Client: The target is a FabA domain protein from Teredinibacter turnerae.

Target sequence: MLIQYQQVSAEHPCFAGHFPGNPLVPGALLLSWVAAYFQVASAGELVAIKNAKFLRPVRPGDQLTYEFDVKSGRPSTGTVRPEAVETQLPENVFLDGAGVGKFSVLITGSAAVVVATGSFEYRA

Starting binder: MTLEEIFLEASRLILENEKLQKLEAENYTGGVASLRADPDAPYYYVYFGYRVKTPEGERIFYLVVEIKND

Predicted structure:
Amino acid sequence: MLIQYQQVSAEHPCFAGHFPGNPLVPGALLLSWVAAYFQVASAGELVAIKNAKFLRPVRPGDQLTYEFDVKSGRPSTGTVRPEAVETQLPENVFLDGAGVGKFSVLITGSAAVVVATGSFEYRA
Amino acid sequence: MTLEEIFLEASRLILENEKLQKLEAENYTGGVASLRADPDAPYYYVYFGYRVKTPEGERIFYLVVEIKND
Repeated sequence: MLIQYQQVSAEHPCFAGHFPGNPLVPGALLLSWVAAYFQVASAGELVAIKNAKFLRPVRPGDQLTYEFDVKSGRPSTGTVRPEAVETQLPENVFLDGAGVGKFSVLITGSAAVVVATGSFEYRA
Repeated sequence: MTLEEIFLEASRLILENEKLQKLEAENYTGGVASLRADPDAPYYYVYFGYRVKTPEGERIFYLVVEIKND
């Protein structure tokens, strides 16, 4: 599990002039942040998003937690030897080759609330 | 274009269109269909689905944002 944190700045340009009394982070912008924070967490790159869902709005000042559950590579990778997988250190810190995973974005504080989820493909 | 750049451009286009911006704000609970950042594609098509409640029930409206790969 790779984890990243962000405080959504109330001064972010996406709030300027848009919906007095109801400022929201656009869903597309949130997904751009998912891609950016995956690279920060893993030095890898998201190359595809699948079935992303927006469950709740993100607002100025929200504390976001990004969770990336990275799955090992494709069936054809053959790069993971049985004994190598069993004896190697957990690979949560760096990525090897290409693979898939799932992400969640949460507002965290007194209670955690999931605001977005999805699946992804990545490349190291 | 990277996925980050594609989604950032989609966000910019939505924020520049008052009707699309209102649609997203009123119907935030929705999703994005699968999108691959193929570096050789001349265009990217970002599909947004919005869940809209009507007197007859819940409907899904789709928005497609076209982004040129320049």

Consultant: The structures and binding effects discussed here are all predicted, not measured.

Client: The first trial is T29W. The binder's Thr29 sits in a loop against the target's Leu55. What happens?

Consultant: Predicted binding is about the same. Trp29 leans on the target's Arg56 instead, and nearby binder residues pick up contacts, but the extra surface seems to offer no net benefit. The starting sequence remains the working design.

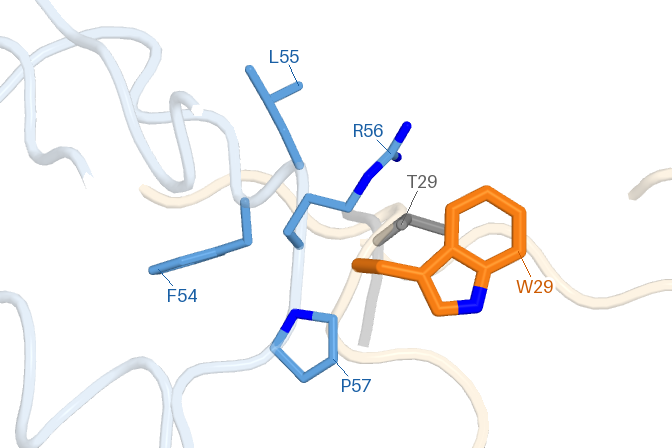
T29W beside target Phe54, Leu55, Arg56 and Pro57, with the old side chain gray, the new one orange and target residues blue. The close-ups each come from a single predicted structure, whose polar contacts are dashed; the text follows the consensus of the predictions, so the two can differ.

Client: What about T29K, putting a positive charge beside that same Leu55?

Consultant: Again, predicted binding hardly changes. Lys29 only grazes the target's Phe54 and Leu55, which suggests that the threonine's packing contributes little here. Thr29 stays.

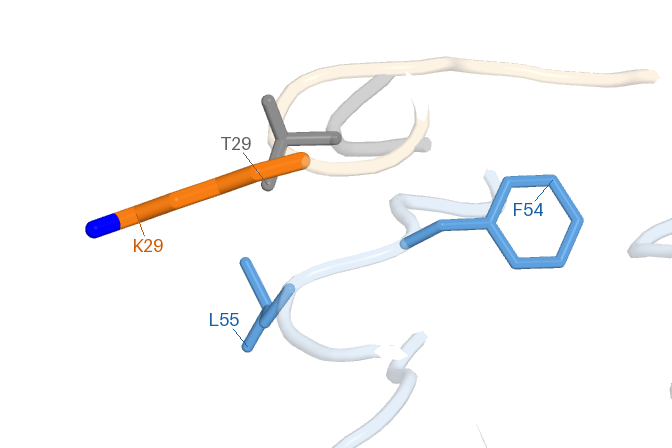
T29K with target Phe54 and Leu55.

Client: A33R is in the binder's first strand, where alanine just brushes the target's Ile49. How does it fare?

Consultant: It leaves predicted binding essentially level and is not kept. Arg33 makes the same marginal contact, so its length and charge apparently find no partner.

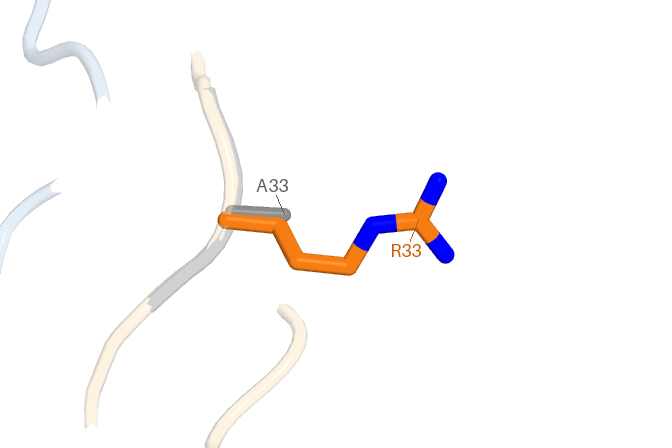
A33R, with no target residue close enough to draw.

Client: Y28W enlarges a binder loop residue that rests against the target's Phe54, Arg56 and Pro57. What follows?

Consultant: Predicted binding is much as before, so Tyr28 stays. Tryptophan holds those contacts, reaches the target's Gly27 and Leu30, and hydrogen bonds to its Val25 backbone. Tyrosine may already supply what this patch needs from a large aromatic ring.

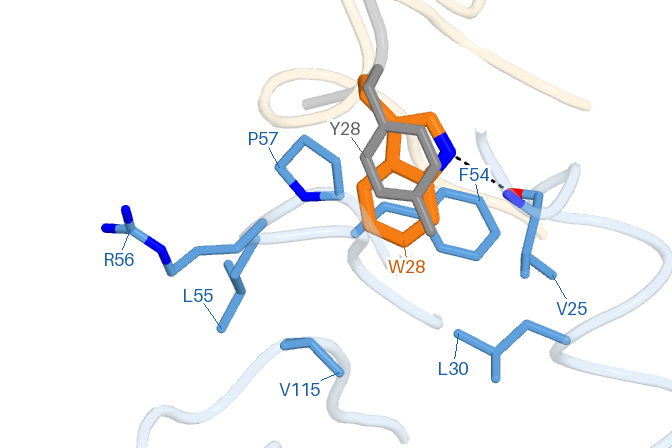
Y28W among target residues including Val25, Leu30, Phe54, Arg56 and Pro57.

Client: And F7W? The binder's Phe7, in the first helix, touches the target's Leu31, Ser32 and Ile49.

Consultant: Predicted binding is weaker, and the swap is dropped. Trp7 keeps those neighbours and adds the target's Ala28, so lost contacts are not the explanation. The bulkier ring may fit this largely nonpolar patch less comfortably.

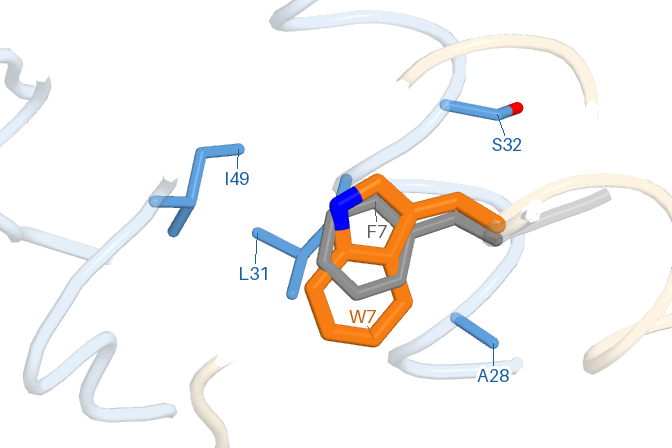
F7W with target Ala28, Leu31, Ser32 and Ile49.

Client: D70N changes the binder's C-terminal aspartate, which has no lasting contact with the target. Does it matter?

Consultant: Predicted binding is stronger, and D70N enters the working design. Asn70 has no lasting contact either. The swap removes a negative charge, but the contacts do not explain the gain.

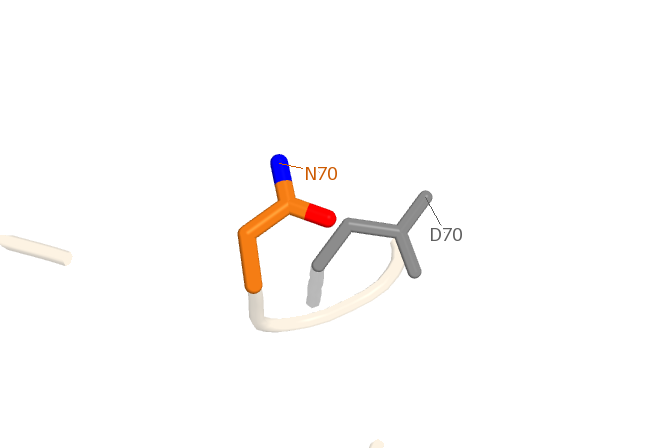
D70N, with no target residue near enough to show.

Client: In this working design, the binder's Ala33 touches the target's Phe54 and shares a backbone hydrogen bond with its Ala52. What does A33I do?

Consultant: It gives weaker predicted binding, so alanine stays. Ile33 pairs with the target's Asn51, while the binder's Val32 takes over the bond to Ala52. The strand pairing appears to slip, which may be why the binder's Tyr28 and Thr29 lose touch with the target's Leu24 and Leu55.

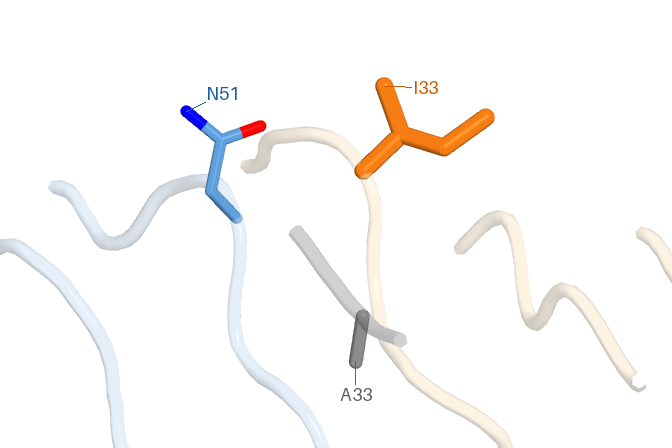
A33I near target Asn51, with the old binder laid onto the new pose.

Client: How about T29M, at the binder threonine that lies against the target's Leu55?

Consultant: Predicted binding comes out weaker, and Thr29 is retained. Met29 still touches Leu55, but the binder's Gly31 and Ala33 lose their backbone bonds to the target's Phe54 and Ala52. Since tryptophan and lysine are tolerated in the starting design, disturbed strand pairing is a likelier cause than size alone.

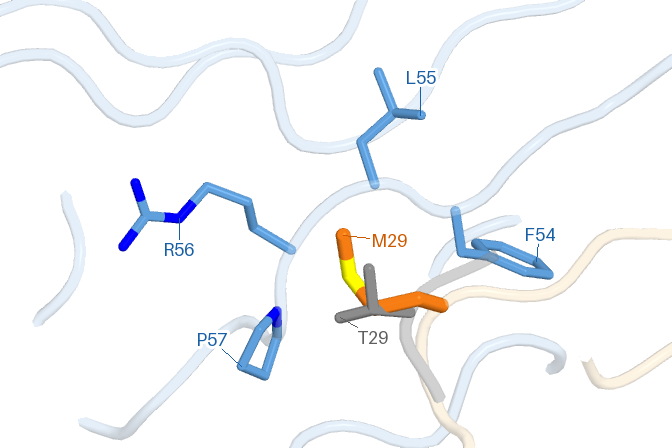
T29M beside target Phe54, Leu55, Arg56 and Pro57.

Client: Q21E puts an acid in the binder's second helix, where glutamine contacts the target's His18. What is the result?

Consultant: Weaker predicted binding, so Gln21 stays. Glu21 only skims the target's Phe19, and the binder's Glu24 loses both its contact with target Pro26 and its hydrogen bond to the Gly27 backbone. Two negative charges a helical turn apart may repel each other and unsettle this region.

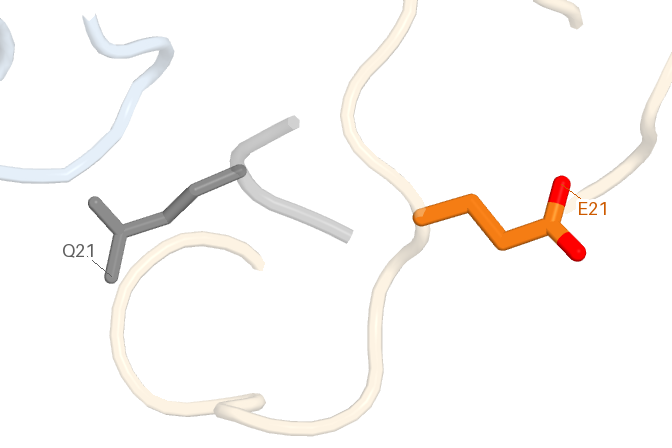
Q21E, with the old binder laid onto the new pose and no target residue close enough to draw.

Client: L3V shortens a side chain in the binder's first helix. Leucine there meets the target's Leu46, Val47, Ala48 and Ile49. How does valine compare?

Consultant: With valine, predicted binding is stronger, and L3V joins D70N in the working design. Val3 gives up the target's Ala48, gains its Ala35 and keeps the rest. A more compact hydrophobic group may sit better between the target's helix and strand.

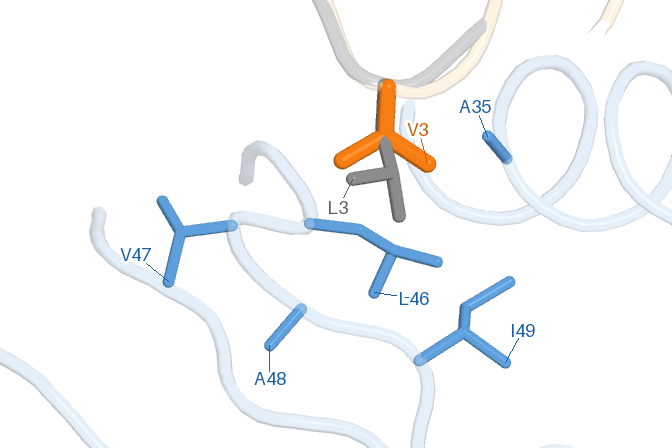
L3V with target Ala35, Leu46, Val47, Ala48 and Ile49.

Client: G31Q adds a side chain in the binder's first strand, where glycine makes a backbone hydrogen bond with the target's Phe54. What changes?

Consultant: Predicted binding becomes stronger, so G31Q is carried forward too. Gln31 preserves the bond and also lies against Phe54. That packing probably helps, and replacing flexible glycine may steady the strand.

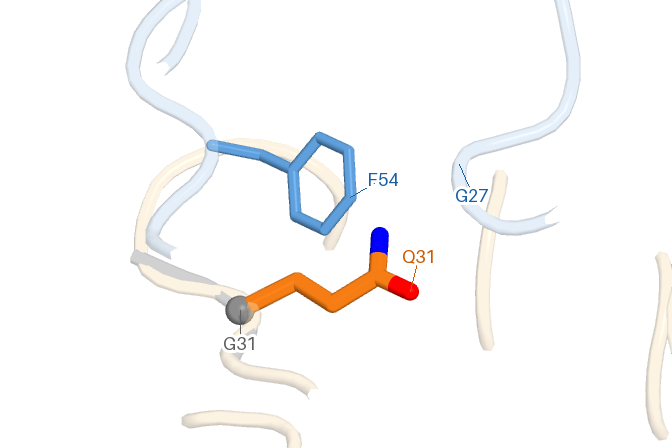
G31Q with target Gly27 and Phe54.

Client: What about S11K? Ser11, in the binder's first helix, touches the target's Ala28 and Leu29.

Consultant: Predicted binding is far weaker, and serine stays. The variant cannot be placed reliably on the target, so its contacts are unknown. A long, charged lysine plausibly has no room where a small serine meets nonpolar residues.

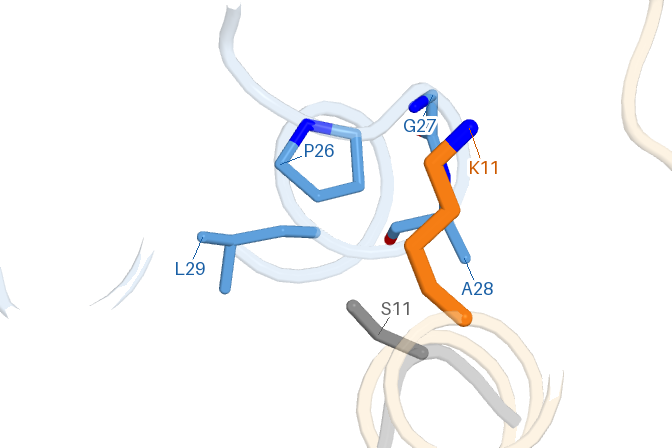
S11K laid onto the earlier design's pose, with target Pro26, Gly27, Ala28 and Leu29.

Client: The binder's Tyr28 now contacts the target's Leu24, Phe54, Arg56 and Pro57. How does Y28H do?

Consultant: The swap makes predicted binding much weaker and is set aside. His28 keeps only Phe54 and Pro57, and the binder's Thr29 loses a hydrogen bond to the target's Leu55 backbone. The smaller, more polar ring probably cannot span the patch as tyrosine or tryptophan does.

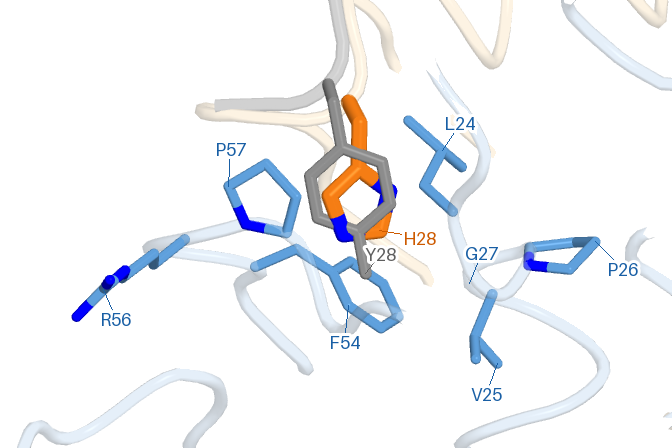
Y28H among target residues including Leu24, Phe54, Arg56 and Pro57.

Client: And Y28P, replacing that same tyrosine with proline?

Consultant: Here too predicted binding is far weaker, so Tyr28 remains. Pro28 makes only glancing contact with the target's Leu24. The binder's Thr29 again loses its hydrogen bond, and its Gln21 leaves the target's His18. Losing the aromatic ring is the likely cost, perhaps compounded by proline constraining the loop.

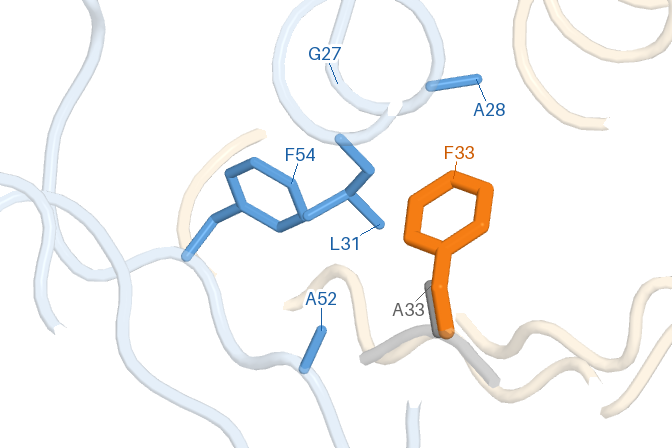
A33F with target Gly27, Ala28, Leu31, Ala52 and Phe54.

Client: Between those two tyrosine trials comes A33F, at the binder alanine whose backbone pairs with the target's Ala52. What is its outcome?

Consultant: Predicted binding is much weaker, and Ala33 stays. Phe33 reaches the target's Gly27, Ala28, Leu31 and Phe54 and pairs with its Asn51 and Ala52. However, the binder's Thr29 and Gly30 lose hydrogen bonds, and its Phe48 loses target Ala28. The ring seems to displace existing interactions, whereas flexible arginine may simply keep out of the way.

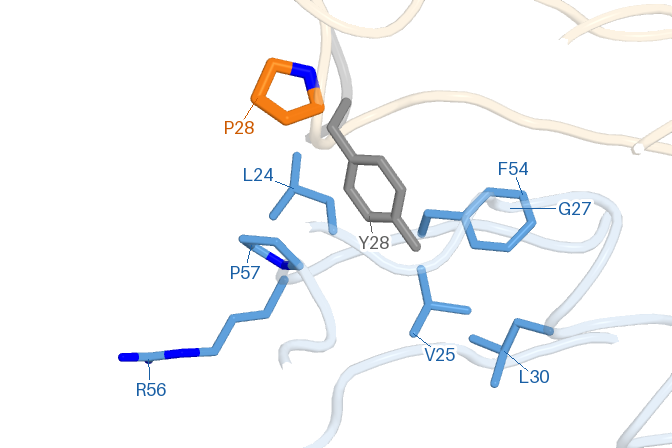
Y28P among target residues including Leu24, Phe54, Arg56 and Pro57.

Client: A37H alters a binder loop residue whose backbone hydrogen bonds to the target's Val47. What happens?

Consultant: Predicted binding is weaker, so alanine is kept. His37 retains the bond and adds packing against Val47, but the binder's Val3 and Arg36 lose the target's Ala35 and Ala48, respectively. Accommodating the ring may nudge this end of the interface apart.

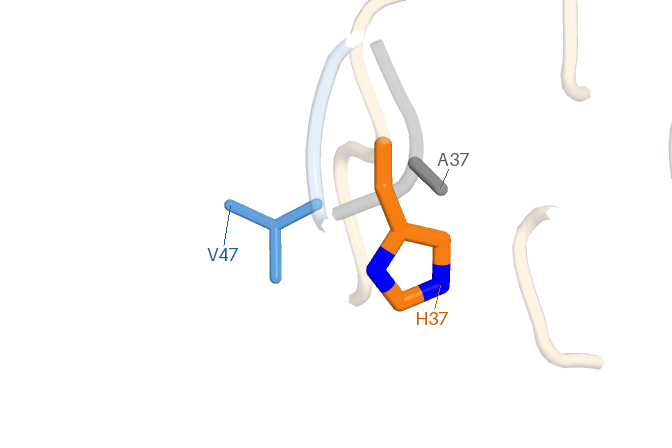
A37H with target Val47.

Client: E4A trims a glutamate in the binder's first helix that touches the target's Ser32 and Ala36. What is the effect?

Consultant: There is no real change in predicted binding, and Glu4 stays. Ala4 contacts the target's Ala35 instead, suggesting that neither length nor charge is essential here.

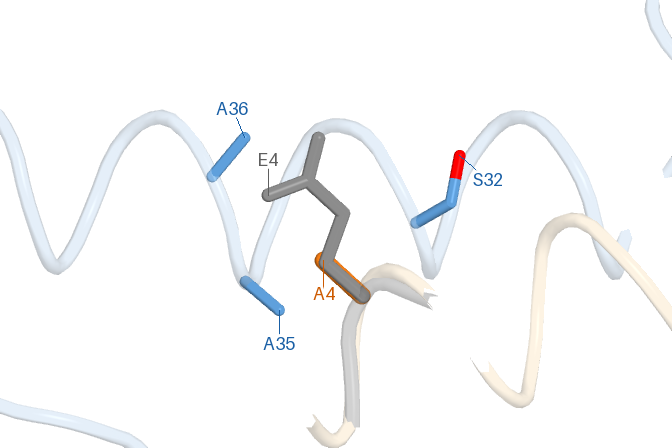
E4A with target Ser32, Ala35 and Ala36.

Client: What does F7W do in the current working design, where Phe7 meets the target's Ala28, Leu31, Ser32 and Ile49?

Consultant: Once more predicted binding is weaker, and phenylalanine stays. Trp7 has the same neighbours, while the binder's Val3 loses the target's Ala35. The result in both backgrounds fits a site better sized for phenylalanine.

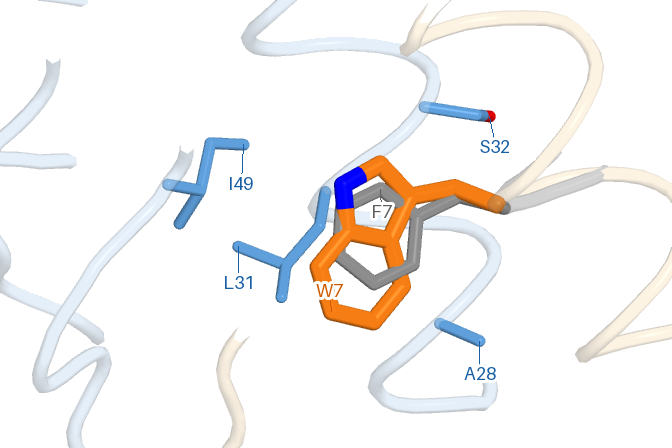
F7W in the later design, with target Ala28, Leu31, Ser32 and Ile49.

Client: Which design is best overall?

Consultant: The one carrying L3V+G31Q+D70N. Its predicted binding is far stronger than that of the starting design, and its interface is modelled with confidence.

Final binder: MTVEEIFLEASRLILENEKLQKLEAENYTGQVASLRADPDAPYYYVYFGYRVKTPEGERIFYLVVEIKNN

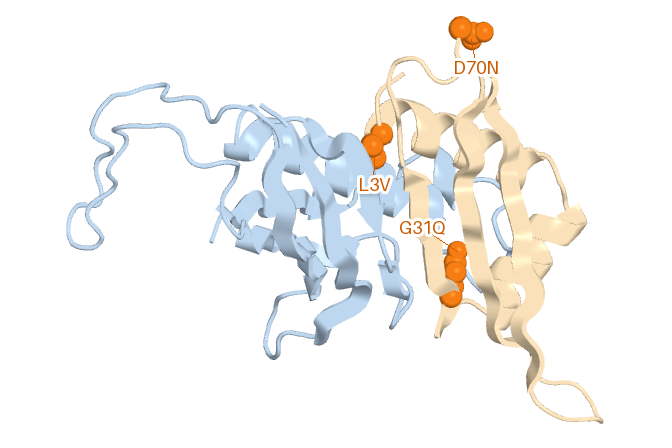
The final complex, with the target pale blue, the binder pale orange and side chains that differ from the start as orange spheres.

Client: So what does this target want from a binder?

Consultant: The predictions favor backbone pairing from binder positions 30, 31, 33, 35 and 37 to the target's strand between Val47 and Phe54. Along that stretch they prefer glutamine over glycine at 31, with alanine at 33 and 37, while binder Arg36 forms a salt bridge with target Glu121.

In the binder's first helix, they favor compact, hydrophobic Val3, phenylalanine at 7 and small Ser11. The second helix does better with neutral Gln21 beside the hydrogen-bonding Glu24. Position 28 calls for a large aromatic ring, tyrosine or tryptophan, against the target's Phe54, Arg56 and Pro57. Binder Asn70 is favored for reasons the contacts leave open.

The predictions argue against tryptophan at 7, lysine at 11, glutamate at 21, histidine or proline at 28, methionine at 29, isoleucine or phenylalanine at 33, and histidine at 37. Added bulk seems worthwhile only when the existing packing and backbone pairing survive.